Designing a nanobody against a bacterial anti-sigma factor antagonist

The target was a bacterial anti-sigma factor antagonist.

Target sequence: MEINITQKDNLQIATIKGDIDSSVASEVTETIVPLVTENAKIILDMTEVEYMSSAGLRILLSTHRQATAKEAKLILVGLSEDIKDTMSVTGFLDFFTVSDSIDDAKKQLEG

Starting nanobody, numbered sequentially along the chain: EVQLVESGGGLVQAGGSLRLSCVASGIDMDDDLMAWYRQPPGNERDWVATILGEEPKYADSVKGRFTVSRDNAKNTLYLQMNSLEPEDTATYYCWDLDLWIWGQGTLVTVSS

The predicted pose of the binder on its target:
């Protein structure tokens, strides 16, 4: 599992590659949480994430809560159909703003 | 062997309450995403409630009436069902995301 951060102006893009499970939960949290600053604009690019466990979902929910508290915006990009279906049938998908591509997510963030 | 076993179902009159339990064996449920589903007679399985860590989520049809909770020391997931209606009649199943397993179900019948 790898995470790369690209920052341009007030937009931060975290690109995650590989599975998100309990074995990497601390690394993901320690990398993503600092991105959540006041009025931040954050894209989590999950296009290359094939599997996400309960630990991964907890990280996303925690990040969403922190973003809400700081009036930051968080968009999930590139969720696989399996991950999206899992989030939908468990009722968690509506917590998040999702997009099919980084370009679409940028438009949502800029208005 | 890893198993989920539901219990607590039964016959209850409309307006009544029941508490369902789902006991996990062979594994600790810890912070797993767990959910309750129900299958009304002759219908498909419908989502009822989910818990992730301590965060619950509910279907609109049960909000305010049902409460999902978990006791990790007892390795048990609960569904407290209040103000039951005949439409709540179903077999209730618990489910664990990380294990991708279902229980055998417990029947709830709500009479008018």

All structures and outcomes below were computed, and none was confirmed by experiment.

The first trial, L97D, replaced a leucine in the binder's CDR3 loop that rested against target Thr86. Versus the running best, at this point the starting design, the variant was predicted to be a much weaker binder. It could not be placed reliably on the target, perhaps because a charged carboxylate is costly to bury where a hydrophobic side chain had been.

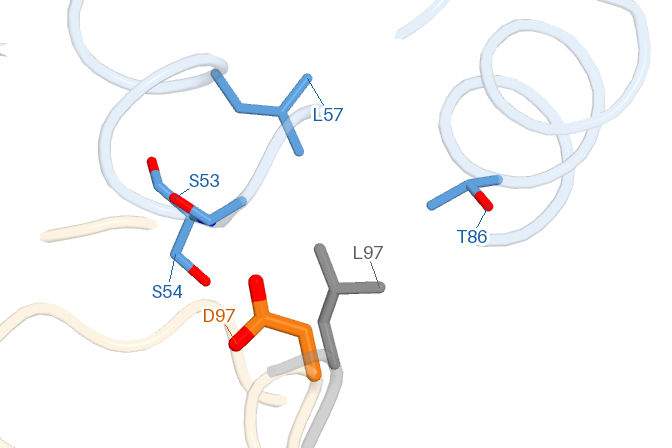
L97D, laid onto the earlier pose, with the old side chain gray, the new one orange and target Ser53, Ser54, Leu57 and Thr86 blue. These views use one predicted model apiece and draw its polar contacts as dashes; only those that persist from model to model count as bonds in the text.

L52K changed a CDR2 leucine that lay among target Ser54, Leu57, Arg58 and Phe92. The computed binding outcome, compared with the running best, was a large loss. No dependable complex emerged. Lysine probably brought an unwelcome positive charge into a largely nonpolar patch beside an arginine.

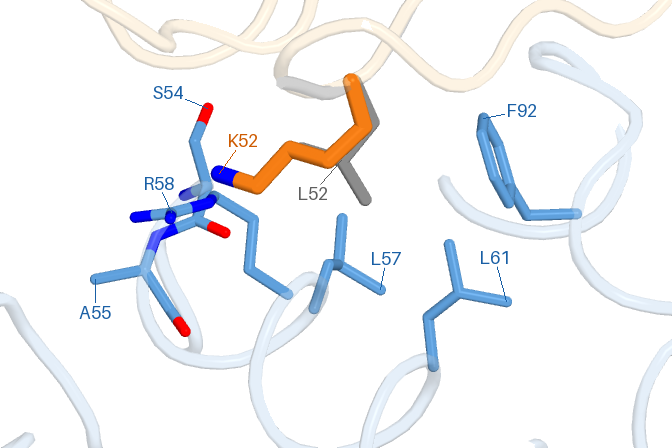
L52K, laid onto the earlier pose, with target Ser54, Leu57, Arg58 and Phe92.

D98Q altered a CDR3 aspartate that hydrogen-bonded to both the backbone and side chain of target Ser54. The predicted verdict on binding was strongly unfavorable. The binder's placement became uncertain, suggesting that the longer, neutral glutamine could not reproduce those bonds.

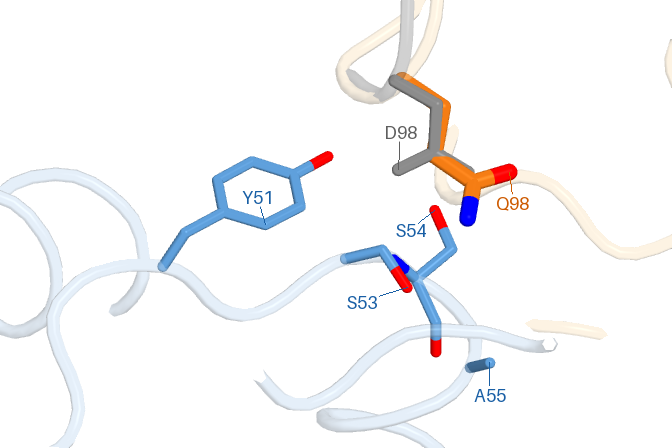
D98Q, laid onto the earlier pose, with target Tyr51, Ser53, Ser54 and Ala55.

L52W put tryptophan in place of the CDR2 leucine beside target Ser54, Leu57, Arg58 and Phe92. With it in place, the modelled binder fell far short of the running best. There was no trustworthy pose to inspect, but the indole ring may have been too bulky for the space.

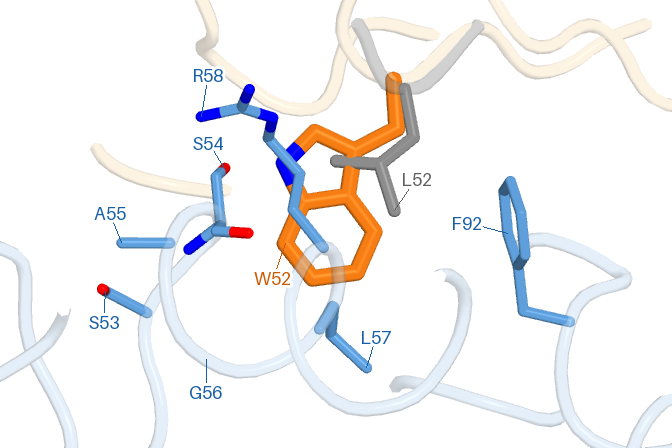
L52W, laid onto the earlier pose, with target Ser54, Leu57, Arg58 and Phe92.

T50S removed a methyl group from binder Thr50 in CDR2, which hydrogen-bonded to the backbone of target Thr90 and touched both that residue and Phe92. The edit greatly helped predicted binding and was carried forward. Serine kept both interactions with Thr90 but left Phe92. Binder Glu55 now reached target Phe92 and Phe95, while binder Tyr37 lost its hydrogen bond to the backbone of target Val89. The smaller side chain may have let CDR2 settle more comfortably against the aromatic patch.

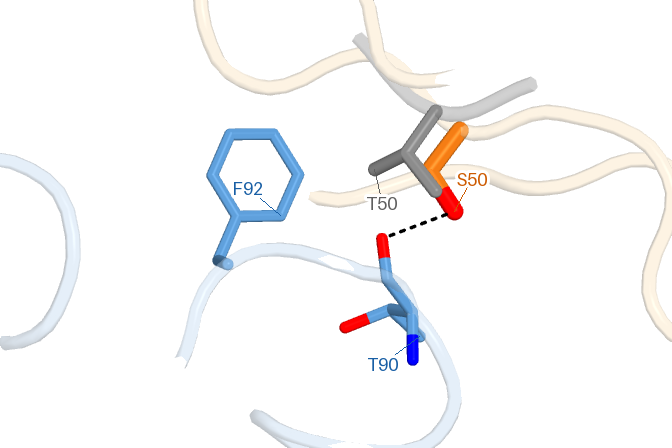
T50S with target Thr90 and Phe92.

L52W was then tried on the Ser50 design, where the leucine touched target Leu57, Arg58 and Phe92. Predicted binding dropped steeply. Again no convincing complex formed, so trimming position 50 had apparently made no room for tryptophan.

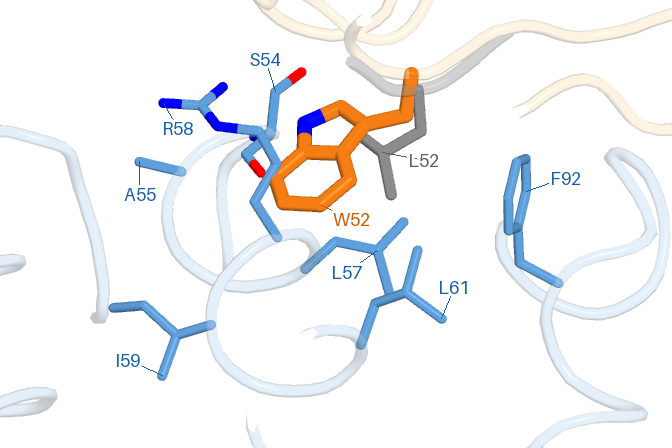
L52W, laid onto the Ser50 design's pose, with target Leu57, Arg58, Leu61 and Phe92.

L33H replaced a CDR1 leucine that nestled against target Thr90 and Phe92 while its backbone hydrogen-bonded to target Ser54. Versus the running best, the variant was expected to bind far more weakly. Its pose was unreliable, and a likely explanation is that a polar, rigid imidazole suited this hydrophobic site poorly.

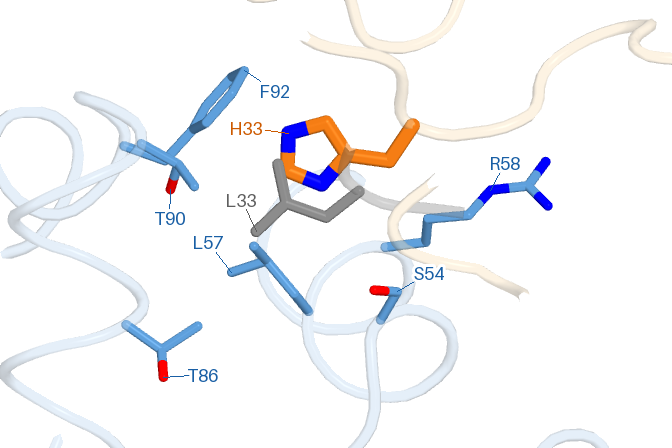
L33H with target Ser54, Leu57, Thr90 and Phe92.

G53M added a side chain to a CDR2 glycine that only grazed target Arg58. The computed outcome was a gain in binding, and the edit joined T50S in the running best. Methionine lay against Arg58, which lost its contacts with binder Leu52 and nearly all contact with binder Asp31. Binder Leu33 reached target Leu57, binder Leu52 reached target Leu61, and binder Glu54 formed a salt bridge with target Arg65. The benefit plausibly came from covering more of this target helix.

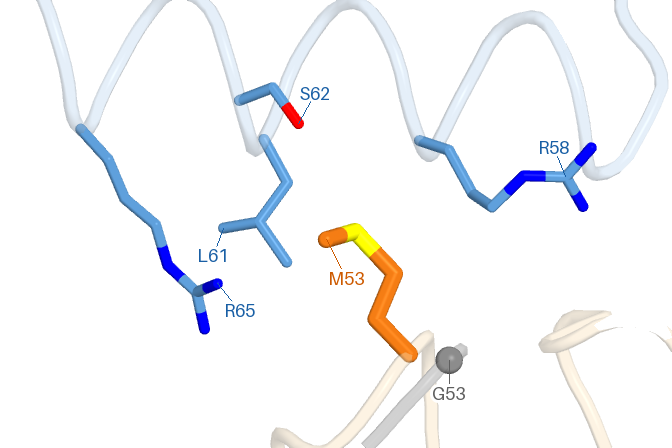
G53M with target Arg58, Leu61, Ser62 and Arg65.

E54K reversed the charge of the CDR2 glutamate that had just paired with target Arg65. The predicted verdict on binding was unfavorable. Lysine found no lasting contact with the target, consistent with an attraction to the arginine having been exchanged for a repulsion.

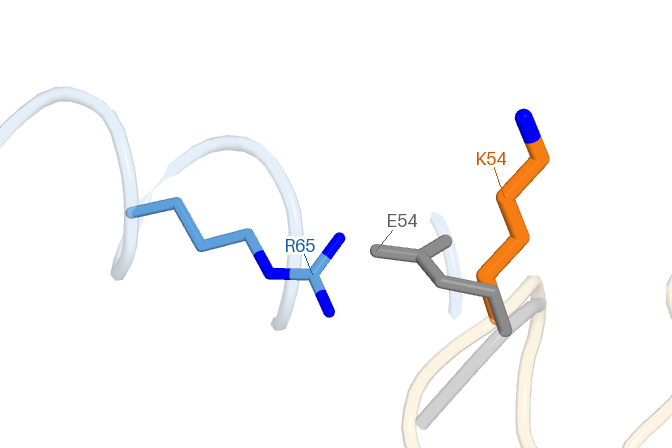
E54K with target Arg65.

D31E lengthened a CDR1 aspartate that now only brushed target Arg58. With this edit, the binder was predicted to underperform the running best. Glutamate lay against Arg58 and formed a salt bridge to it, with a hydrogen bond from its own backbone too. However, binder Asp32, Leu33 and Glu54 lost their respective contacts with target Ser54, Leu57 and Arg65. The new salt bridge seems to have cost more elsewhere than it supplied.

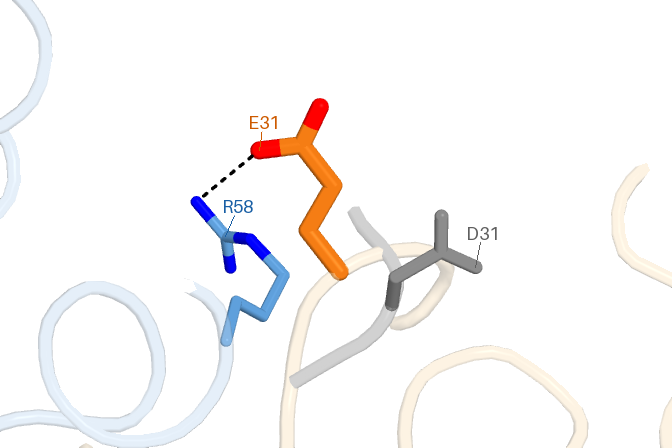
D31E with target Arg58.

E55Q neutralized a CDR2 glutamate that lay across target Leu61, Phe92 and Phe95 and formed a salt bridge with Arg65. The edit made no real difference to modelled binding and was not kept. Glutamine preserved the packing and hydrogen-bonded to Arg65, suggesting that shape and polarity sufficed here without the charge.

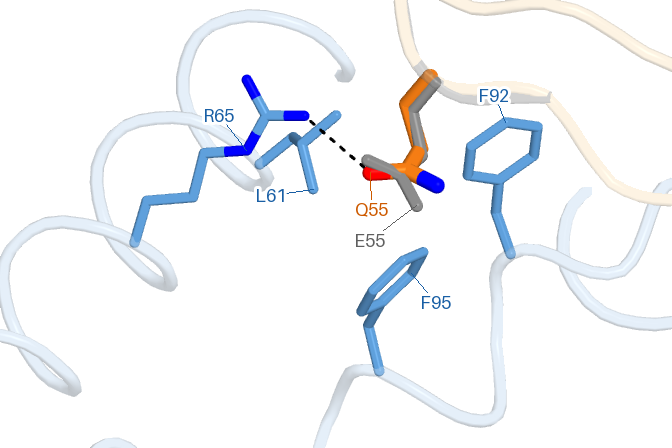
E55Q with target Leu61, Arg65, Phe92 and Phe95.

D98H exchanged the CDR3 aspartate that hydrogen-bonded to target Ser54 for histidine. Predicted binding fell sharply. Histidine scarcely reached the serine, and contacts gained elsewhere did not compensate. Together with D98Q, this pointed to a need for a short carboxylate that can accept hydrogen bonds at the start of the target helix.

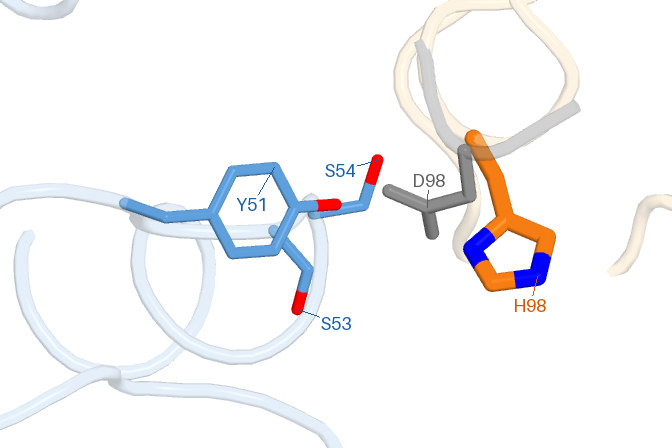
D98H with target Tyr51, Ser53 and Ser54.

L52M substituted methionine for the CDR2 leucine, then in contact with target Leu57, Leu61 and Phe92. The variant was predicted to be a much weaker binder than the running best. Methionine kept all these neighbors and added target Arg58, so the contacts did not explain the loss. Since lysine and tryptophan also fared badly, leucine's compact, branched shape may be what the site requires.

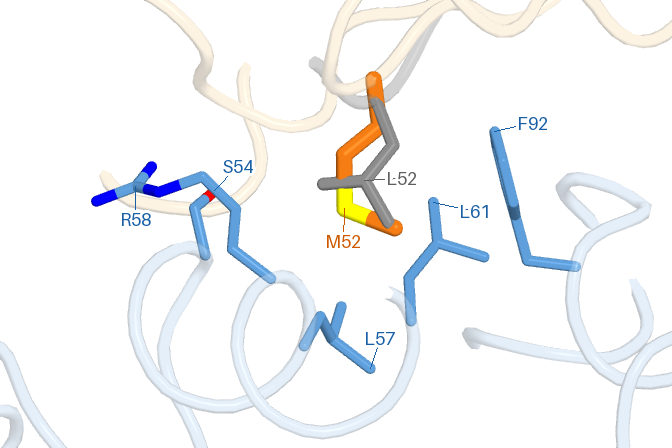
L52M with target Leu57, Arg58, Leu61 and Phe92.

D32L replaced a CDR1 aspartate that touched target Ser54 and formed a salt bridge with Arg58. The computed binding outcome was a loss. Leucine hardly met Ser54 and could not pair with the arginine, and the bridge from binder Glu54 to target Arg65 also disappeared. A hydrophobic side chain probably fitted this polar spot poorly.

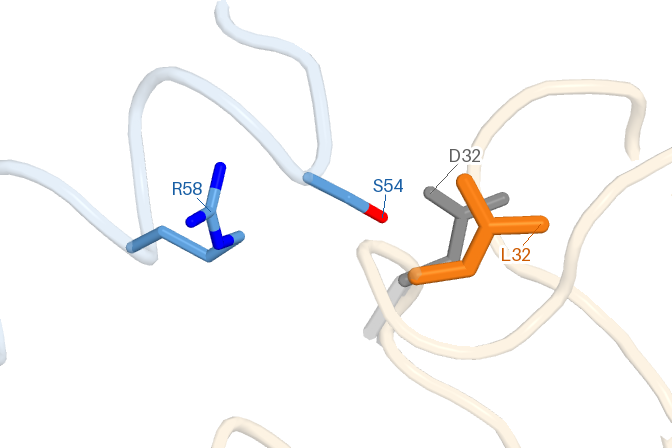
D32L with target Ser54 and Arg58.

D31K reversed the charge of binder Asp31, which was just within reach of target Arg58. The predicted verdict on binding was unfavorable. Lysine leaned on Arg58 and hydrogen-bonded to it through its own backbone, but the same contacts were lost as with D31E. Because opposite charges behaved alike, the longer side chain was the likelier cause.

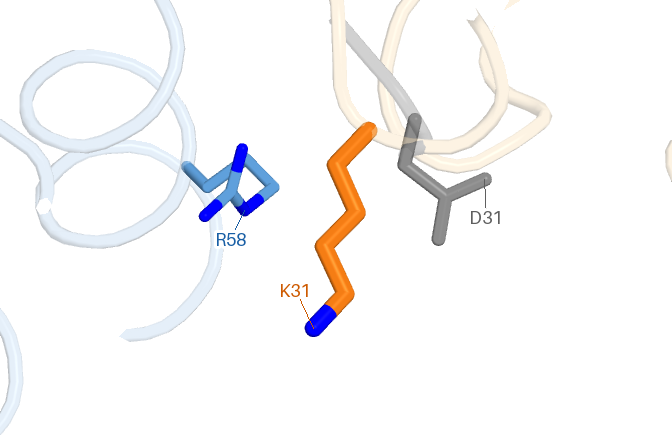
D31K with target Arg58.

I51T changed a CDR2 isoleucine that made only marginal contact with target Phe92. With threonine in place, the modelled binder trailed the running best. The contact stayed marginal, while binder Asp31 and Leu52 engaged target Arg58 and binder Glu54 lost its bridge to target Arg65. Isoleucine may have acted indirectly, by supporting the loop's shape.

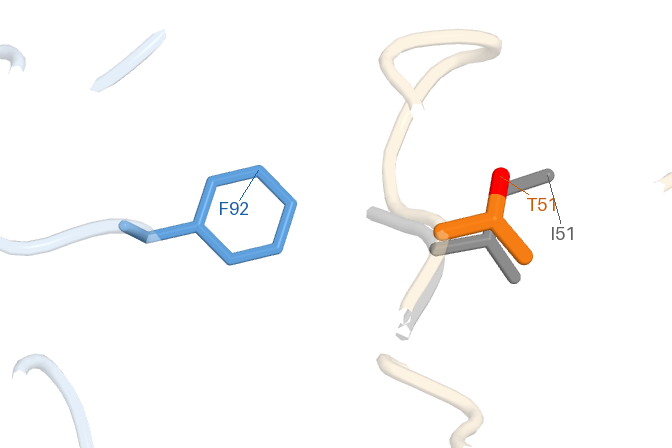
I51T with target Phe92.

L97Y placed tyrosine at the CDR3 leucine, which by now rested against target Ser53. The edit helped predicted binding and was carried forward. Tyrosine kept that contact, extended to target Leu57 and Thr86, and hydrogen-bonded to the backbone of target Met52. Binder Met53 also reached target Leu61. A large ring with a polar tip probably combined packing and hydrogen bonding in a way the short, charged aspartate could not.

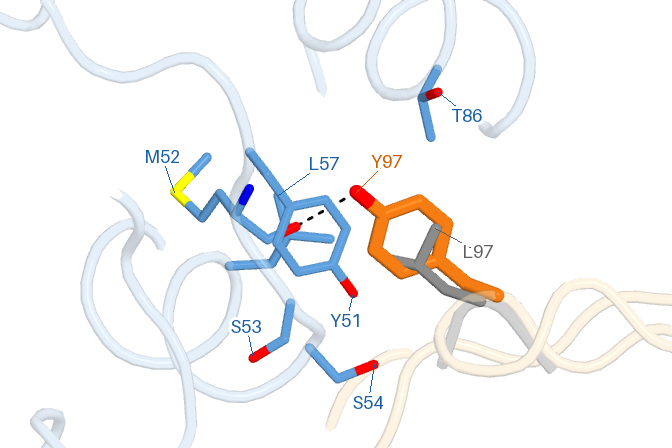
L97Y with target Met52, Ser53, Leu57 and Thr86.

K57A truncated a CDR2 lysine that ran along target Gly91, Phe92 and Phe95 and formed a salt bridge with Asp94. Predicted binding stayed about level, and lysine was retained. Alanine touched only Gly91 and Phe92. The bridge may have contributed little, as is common when water competes for the charges.

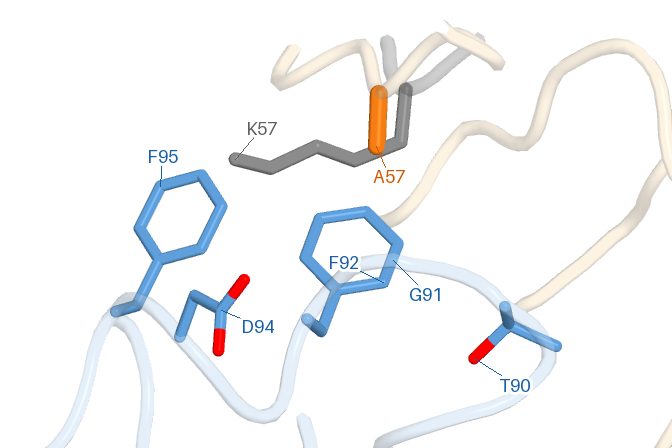
K57A with target Gly91, Phe92, Asp94 and Phe95.

D32Q put glutamine in place of the CDR1 aspartate that touched target Ser54 and paired with Arg58. The variant was expected to bind about as well as the running best, and was not adopted. Glutamine lost the salt bridge but still met Ser54. Set beside D32L, this suggested that polarity and the serine contact mattered more than charge.

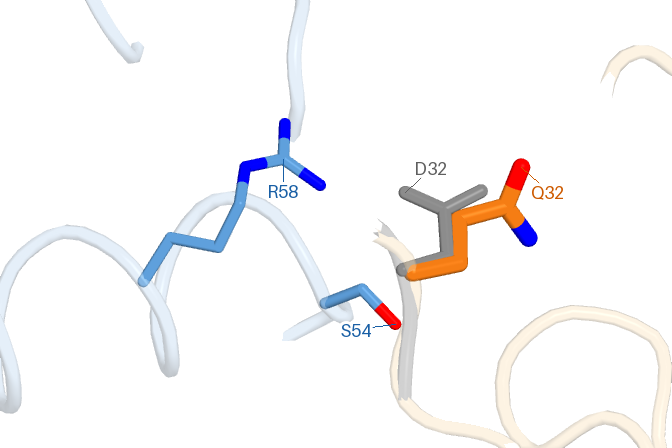
D32Q with target Ser54 and Arg58.

The best design overall was T50S+G53M+L97Y. It had a confidently modelled interface and was predicted to bind far better than the starting nanobody.

Final sequence: EVQLVESGGGLVQAGGSLRLSCVASGIDMDDDLMAWYRQPPGNERDWVASILMEEPKYADSVKGRFTVSRDNAKNTLYLQMNSLEPEDTATYYCWDYDLWIWGQGTLVTVSS

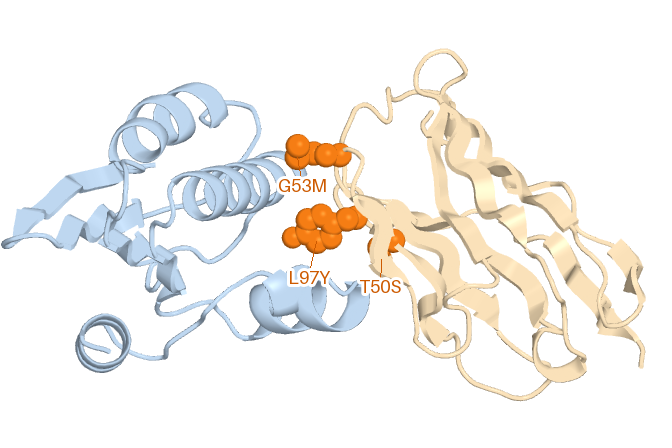
The final complex, with the target pale blue, the binder pale orange and the side chains from T50S+G53M+L97Y as orange spheres.

The predictions favor a binder that covers the target's hydrophobic patch of Leu57, Leu61 and Phe92 with closely fitted side chains: leucine at binder positions 33 and 52, and methionine at 53 lying along target Arg58 and Leu61. They also favor three hydrogen-bonding anchors, namely a small serine at 50 for the backbone of target Thr90, tyrosine at 97 for the backbone of target Met52, and aspartate at 98 for target Ser54. Binder Trp47 and Trp95 also pack around target Thr90, but were never varied.

Around this core, the predictions favor keeping binder Glu54 opposite target Arg65, along with Ile51 and the short Asp31. Charge appears dispensable at binder positions 32 and 55, where glutamine served, and at 57, where alanine did. The changes to avoid are replacing binder Leu52 or Asp98, lengthening position 31, and introducing leucine at 32, histidine at 33, threonine at 51, lysine at 54 or aspartate at 97.